Student: How does the starting design sit on its target, the DNA starvation/stationary phase protection protein Dps from Chloroflexota?

Target sequence: MAKKNTVLHEEQQAKLIELLNRRLADVIDLQLQSRQAYWNVEGPHFMALRELFDKVAQGVEEYANLIAGRIVQLGGKAEGTVQTVAMRSSLDRYWLSTAEGNGHIDALSTTLTDFGRHAHYASAQASELNDADSAAILTEIGRGIDKWLWLVSTNQQSGS

Starting binder, a 74-residue minibinder: MLEELLNKEELTEEEAEELVEIVEEMAEDFDSDEPDEEAKFFLLAFKVAGYTDSEELSDAVDNALDIAFDKKRQ

Structure prediction before any mutation:
Amino acid sequence: MAKKNTVLHEEQQAKLIELLNRRLADVIDLQLQSRQAYWNVEGPHFMALRELFDKVAQGVEEYANLIAGRIVQLGGKAEGTVQTVAMRSSLDRYWLSTAEGNGHIDALSTTLTDFGRHAHYASAQASELNDADSAAILTEIGRGIDKWLWLVSTNQQSGS
Amino acid sequence: MLEELLNKEELTEEEAEELVEIVEEMAEDFDSDEPDEEAKFFLLAFKVAGYTDSEELSDAVDNALDIAFDKKRQ
């Protein structure tokens, strides 16, 4: 009995660490994409949009800290270097064909939408693994992403 | 007046302080069913945040944004 329970606990903990490290790669990528939007935004109200994108990048950085902190609490290692992020991130590329003019708002809105889905799904996965603390962290992050998405997507209609 | 301030590329510190008061009032009366007013509120809030070095004013803008988001979700 004890042997079987120990294997399931260790296996579940390893799955949680892997799940969180995948979301850590995603959120670091999102932070970099938010900074790219910040550097390149143009057009009317660009100063307000730059401030918004700066706040998004800062908020997303705090989410990375929350995820990394939970990984360490679980006995894992948080893996967030650029080579690892490039290999693991599930976010679409923020580049080239979509980023001219005010396309940065559209690109970031898409990326926030995608990460928000990953965060909410990861919360459900953590709950299934009986880790309420990880689920709560991921739900908090998802709520914050929903706020950033709301603010960014509102500016998609500012030109009309 | 508000639309004029939204179109300015630079604000004086006095204008930024006046706009924080407006942002706080808008957050208290925020109605998420008004998309054009939503857009104006956010552009104003972030324009003010970009022009102020005051931690007090920056915190006030952040608080107003949270109030508005909580009302949006209701």
């Amino acid at each position: 009995m004890a042997k079987k329970n120990t294997v399931l606990h260790e296996e579940q903990q390893a799955k949680l660490i892997e799940l969180l490290n995948r979301r850590l790669a995603d959120v670091i990528d999102l932070q970099l994409q938010s900074r790219q939007a910040y550097w390149n935004v143009e057009g009317p109200h660009f100063m307000a949009l730059r401030e918004l994108f700066d706040k998004v990048a800062q908020g997303v950085e705090e989410y990375a800290n929350l995820i990394a902190g939970r990984i360490v609490q679980l006995g894992g290692k948080a893996e967030g270097t650029v080579q690892t992020v490039a290999m693991r991130s599930s976010l679409d590329r923020y580049w080239l064909s979509t980023a001219e003019g005010n396309g940065h708002i559209d690109a970031l809105s898409t990326t926030l939408t995608d990460f928000g889905r990953h965060a909410h799904y990861a919360s459900a996965q953590a709950s299934e693994l009986n880790d309420a603390d990880s689920a709560a962290i991921l739900t908090e992050i998802g709520r914050g992403i929903d706020k950033w998405l709301w603010l960014v997507s509102t500016n998609q209609q500012s030109g009309s | 007046m508000l639309e004029e301030l939204l179109n300015k590329e630079e604000l004086t510190e006095e204008e930024a302080e006046e706009l924080v008061e407006i942002v706080e009032e808008m957050a208290e009366d925020f109605d998420s069913d008004e998309p054009d007013e939503e857009a104006k509120f956010f552009l104003l809030a972030f324009k003010v945040a970009g022009y102020t070095d005051s931690e007090e004013l920056s915190d006030a803008v952040d608080n107003a944004l949270d109030i508005a988001f909580d009302k949006k979700r209701q």

Tutor: All structures and outcomes here come from a prediction model, so real binding may differ. On the binder's third helix, Phe42 rests against target Trp150, Leu151 and Thr154, and Phe46 against target Ala48, Glu51, Leu52, Lys55 and Leu151. On its fourth, Phe69 lies across target Arg143, Asp146, Lys147 and Trp150, while Asp62, Asp66 and Asp70 form salt bridges with target Lys55, Lys147 and Arg143, respectively.

Student: What does the binder mutation set Leu43→Met/Phe46→Lys/Phe69→Leu do?

Tutor: Predicted affinity falls sharply, and the binder has no reliable placement. Both phenylalanines made broad contacts and Leu43 touched target His45, so the blame cannot be assigned.

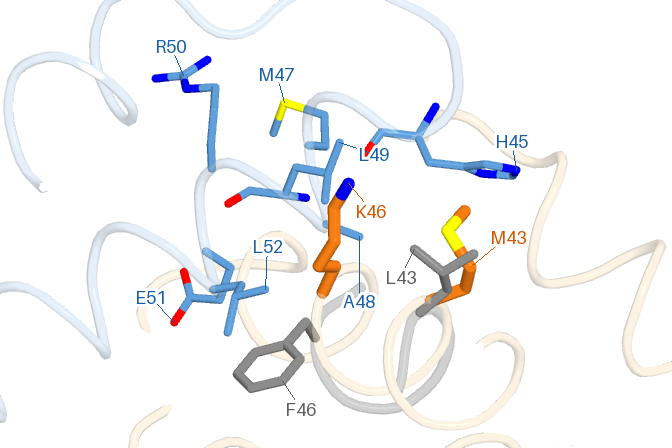
Phe46→Lys and Leu43→Met, overlaid on the earlier pose near target His45, Ala48, Glu51 and Leu52, with old side chains gray, new ones orange and target residues blue. Throughout, dashed lines are the polar contacts of just the one model drawn; only those that persist from model to model count as bonds in the text.

Student: And Lys72→Ser?

Tutor: Predicted affinity is essentially unchanged. Serine touches target Trp150 as lysine did, suggesting the long, charged side chain adds little. The starting design stays.

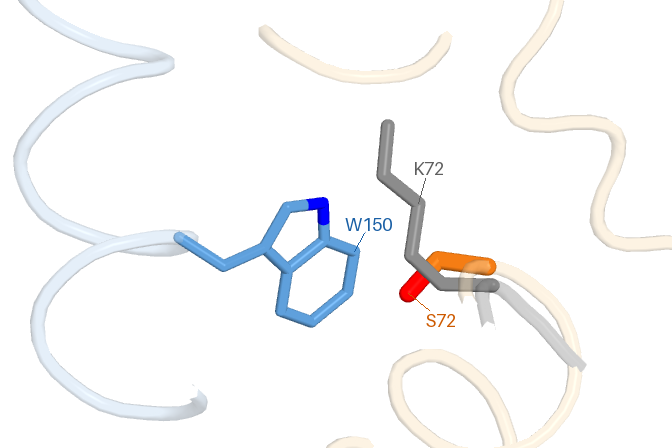
Lys72→Ser beside target Trp150.

Student: What about Ala39→Lys?

Tutor: Predicted affinity rises, making this the best design so far. Alanine only grazed target Thr154, whereas lysine lies against target Asn155, probably thanks to its longer reach. Binder Phe42 also gains contact with target Ala48.

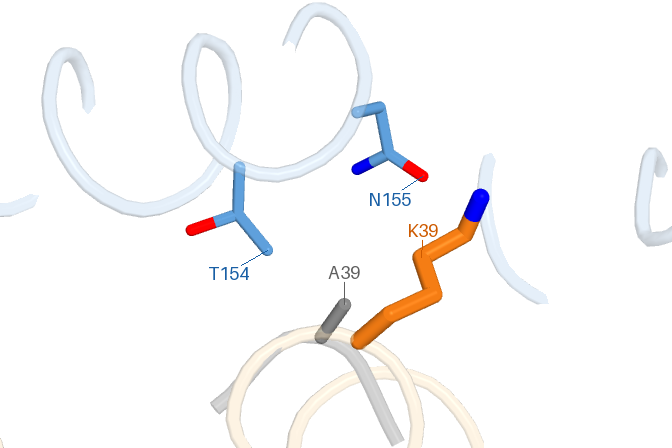
Ala39→Lys with target Thr154 and Asn155.

Student: With Lys39 kept, how does Phe46→Lys fare alone?

Tutor: It is a far poorer predicted binder, with no trustworthy pose. The ring covered target Ala48, Leu52 and Leu151. Putting a charge on that nonpolar patch, beside target Lys55, is probably costly.

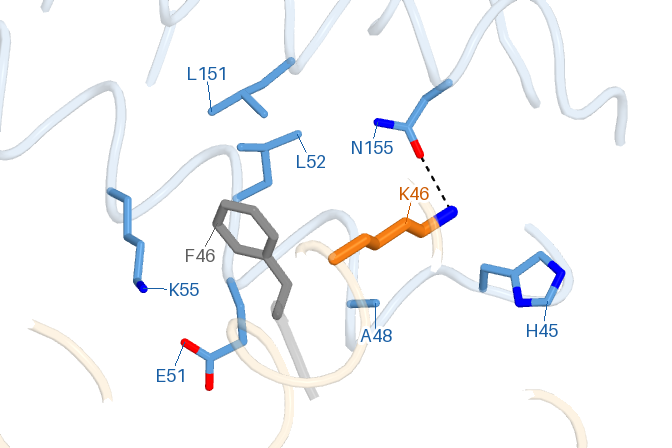
Phe46→Lys among target Ala48, Glu51, Leu52, Lys55 and Leu151.

Student: What happens with Gly50→Arg/Leu65→Arg/Asp70→Glu?

Tutor: Predicted affinity falls steeply, leaving the pose uncertain. Gly50 skimmed target Glu51, Leu65 skimmed target Trp150 and Leu151, and Asp70 paired with target Arg143. The bulky arginines may crowd the interface, though this trial isolates neither.

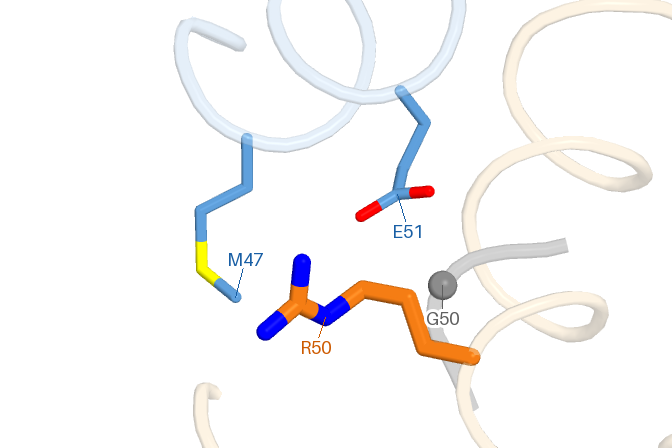
Gly50→Arg, overlaid on the earlier pose near target Met47 and Glu51.

Student: And Phe46→Lys/Asp70→Arg?

Tutor: This is a much poorer predicted binder, without a settled pose. Arg70 replaces target Arg143's salt-bridge partner with a like charge, but Lys46 alone already causes a large loss.

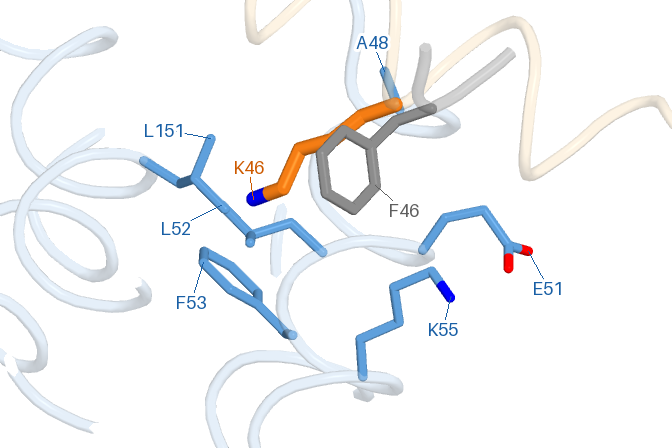
Phe46→Lys, overlaid on the earlier pose near target Ala48, Glu51, Leu52 and Leu151.

Student: How about Glu38→Gly/Phe46→Leu?

Tutor: Predicted affinity falls a long way, and no dependable pose emerges. Glu38 had only marginal contact with target Trp150 and Thr154. Glycine may loosen the helix, or leucine may fit the ring's site badly.

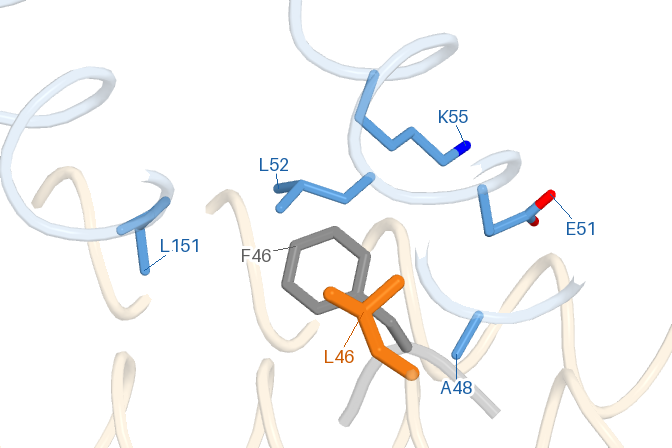
Phe46→Leu facing target Ala48, Glu51, Leu52, Lys55 and Leu151.

Student: What does Phe46→Trp do?

Tutor: It makes a far poorer predicted binder whose position is unclear. Tryptophan is aromatic too, but may be too bulky for the space between target Ala48, Leu52 and Leu151.

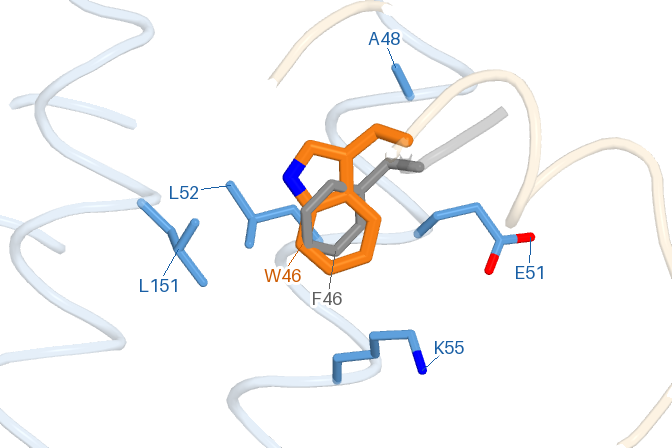
Phe46→Trp among target Ala48, Glu51, Leu52, Lys55 and Leu151.

Student: And Phe42→Asp/Leu43→Ile/Lys72→Val?

Tutor: Predicted affinity falls heavily, with no convincing pose. In the best design so far, Phe42 meets target Ala48, Leu49, Leu52 and Asn155, a largely nonpolar setting for aspartate. The other mutations, at contacts with target His45 and Trp150, may contribute.

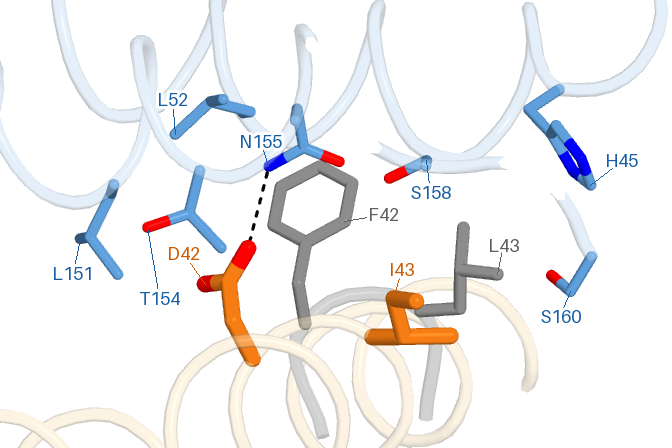
Phe42→Asp and Leu43→Ile near target His45, Leu52, Leu151 and Asn155.

Student: What about Leu43→Gly/Phe46→Ile/Phe69→Trp?

Tutor: The result is a much poorer predicted binder that cannot be reliably placed. Glycine removes the side chain touching target His45, and both broadly contacting rings change shape. Any of these could be responsible.

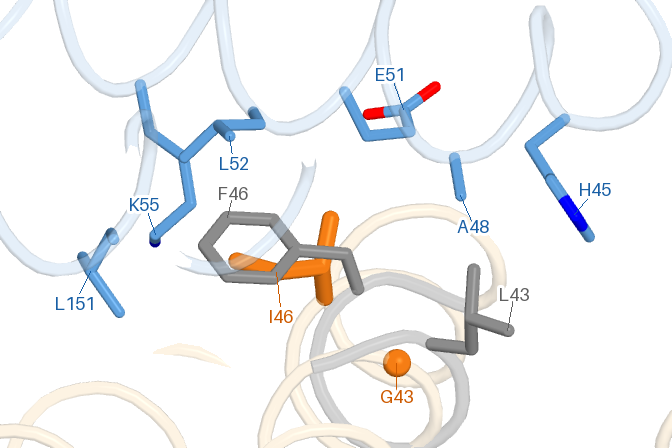
Phe46→Ile and Leu43→Gly near target His45, Ala48, Leu52 and Leu151.

Student: How does Glu38→Tyr fare?

Tutor: Predicted affinity falls. Tyrosine settles against target Trp150, which glutamate only brushed, but binder Phe30 loses its contact there. Binder Phe42 shifts from target Ala48 and Leu49 to Trp150 and Leu151, and binder Leu6 reaches target His45. An added aromatic contact need not help overall.

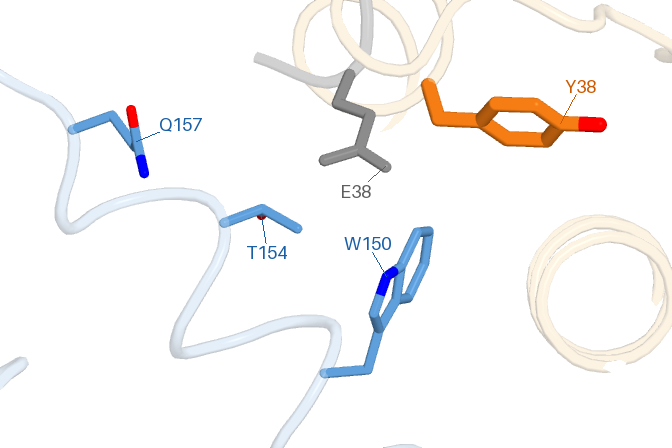
Glu38→Tyr with target Trp150, Thr154 and Gln157.

Student: And Phe69→Thr?

Tutor: There is a large fall in predicted affinity, and the pose becomes doubtful. Threonine is probably too small to replace a ring spanning target Arg143, Asp146, Lys147 and Trp150.

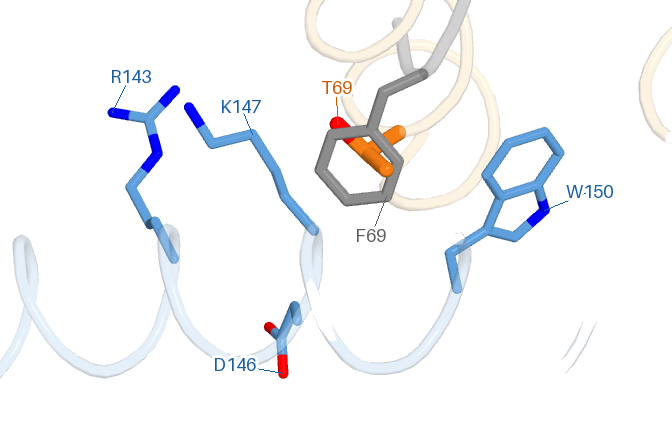
Phe69→Thr facing target Arg143, Asp146, Lys147 and Trp150.

Student: What comes of Lys39→Ser/Phe42→Asn/Phe46→Asn?

Tutor: It is a poorer predicted binder, with no secure placement. The lysine that reached target Asn155 is gone, and two rings against target Ala48 and Leu52 become small amides, presumably covering that surface less well.

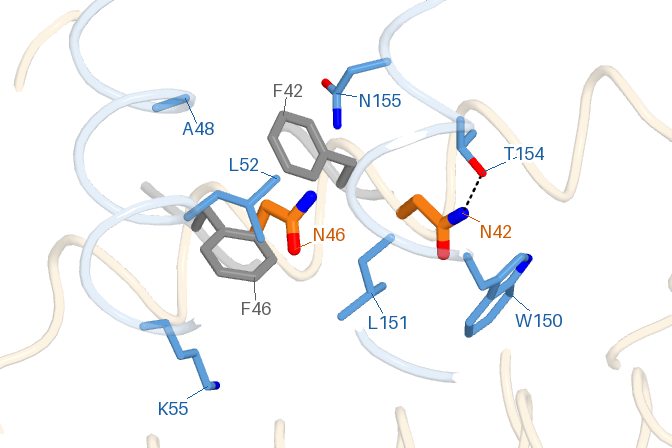
Phe42→Asn and Phe46→Asn near target Ala48, Leu52, Trp150, Leu151 and Asn155.

Student: And Phe46→Asn by itself?

Tutor: Predicted affinity falls drastically, again with an uncertain pose. A short polar group seems ill suited to target Leu52 and Leu151. The contacts don't explain why the triple mutation loses less.

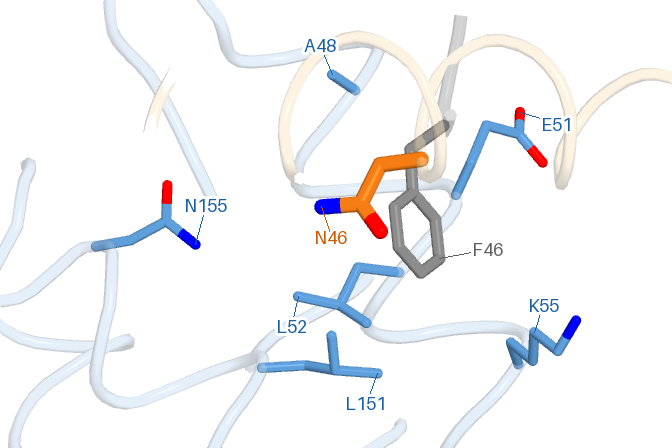
Phe46→Asn among target Ala48, Glu51, Leu52, Lys55 and Leu151.

Student: What does Glu38→Gln do?

Tutor: It gives a better predicted binder, now the best design so far. Glutamine turns a glancing contact with target Trp150 into a firm one, and binder Glu9 reaches the target's own Phe46. A neutral amide may suit the tryptophan better than a charge. Yet binder Leu6, Phe30 and Phe42 shift much as with tyrosine, so contacts alone hardly explain the opposite outcomes.

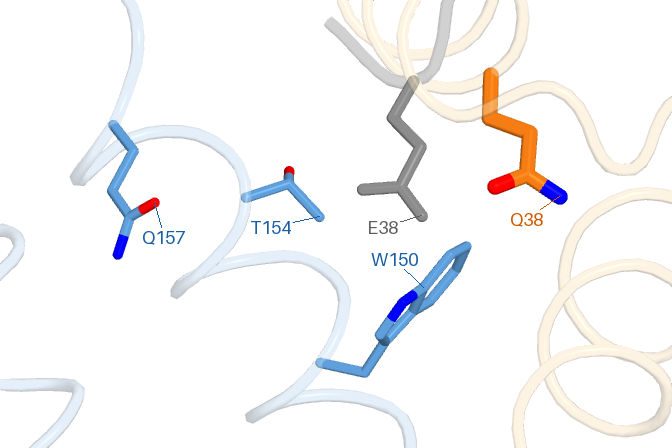
Glu38→Gln with target Trp150, Thr154 and Gln157.

Student: Carrying Lys39 and Gln38, what about Ser32→Pro?

Tutor: Predicted affinity falls markedly. Neither side chain at this loop position steadily touches the target, but binder Gln38 loses target Trp150 and binder Glu9 loses target Phe46. Proline restricts the backbone and may reshape the loop leading into the third helix.

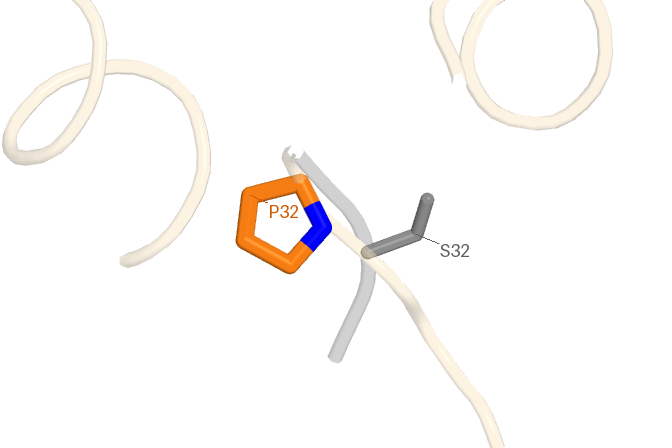
Ser32→Pro, with no target residue near enough to draw.

Student: And Phe42→Val/Gly50→Ala?

Tutor: Predicted affinity rises, and both join the best design so far. Phe42 lay on target Trp150 and Leu151; valine lies on Leu151 and Thr154. Ala50 rests on target Glu51, which glycine scarcely reached. Binder Phe30 regains target Trp150, Gln38 now hydrogen-bonds to it, and Leu43 meets target Leu49, while binder Leu65 leaves target Lys147. Valine may free space and alanine may steady the helix, but their shares are unknown.

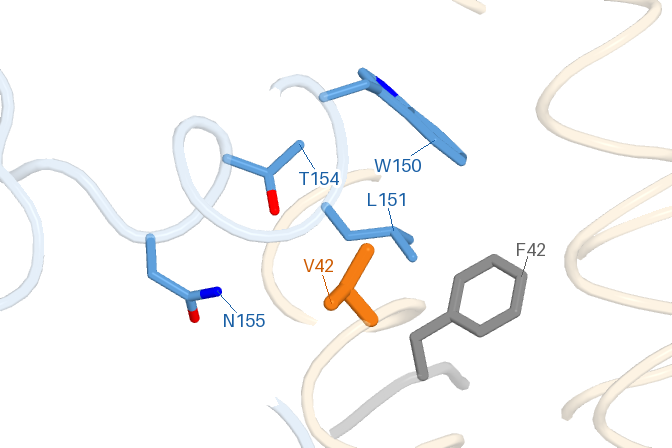
Phe42→Val with target Trp150, Leu151, Thr154 and Asn155.

Student: What happens with Phe46→Met/Ala49→Trp/Leu65→Val?

Tutor: This is a better predicted binder, and all three are kept. Met46 holds target Ala48 and Leu52 and adds Leu49 and Asn155. Trp49 leaves alanine's contact with target Glu51 and covers Lys55 and Leu151, previously touched by binder Phe46. Val65 sits against target Lys147 and Leu151, which leucine only grazed. Binder Phe41 and Val42 gain target Trp150, while binder Leu6 and Leu43 lose their contacts. Flexible methionine and broad tryptophan plausibly share the old ring's job, though none of the three is tested alone.

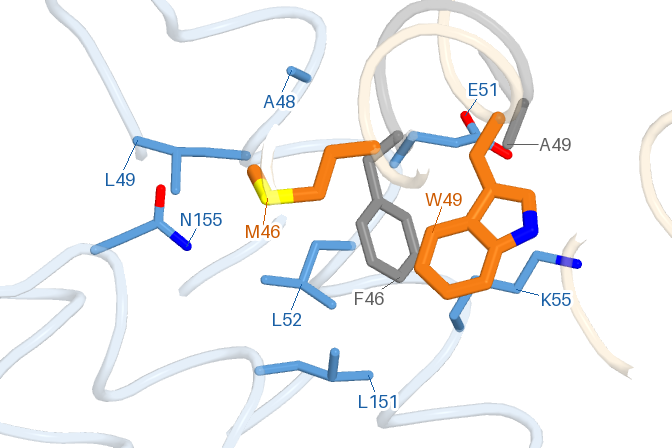
Phe46→Met and Ala49→Trp among target Ala48, Leu49, Leu52, Lys55, Leu151 and Asn155.

Student: Which design is best overall?

Tutor: That one, a far better predicted binder than the start, with a confidently modelled interface. It carries Glu38→Gln/Ala39→Lys/Phe42→Val/Phe46→Met/Ala49→Trp/Gly50→Ala/Leu65→Val.

Final sequence: MLEELLNKEELTEEEAEELVEIVEEMAEDFDSDEPDEQKKFVLLAMKVWAYTDSEELSDAVDNAVDIAFDKKRQ

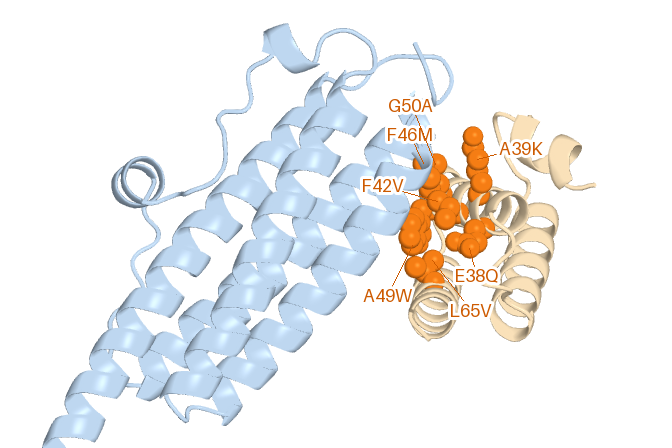
The whole final complex, with the target pale blue, the binder pale orange and side chains differing from the start as orange spheres.

Student: So what does this target want from a binder?

Tutor: The predictions favor well-fitted nonpolar side chains over target Ala48, Leu49, Leu52, Trp150 and Leu151. At binder position 46, that means phenylalanine, or methionine accompanied by Trp49 and Val65. Valine serves at 42, alongside Ala50. Binder Phe69 spans target Arg143 to Trp150, and Phe30 and Phe41 also meet that tryptophan.

Around this core, they favor glutamine at binder position 38 and lysine at 39, while 72 tolerates serine. Binder Asp62, Asp66 and Asp70 keep their salt bridges to target Lys55, Lys147 and Arg143, though none is tested alone. They disfavor lysine, asparagine or tryptophan at 46, threonine at 69, tyrosine at 38 and proline in the loop at 32.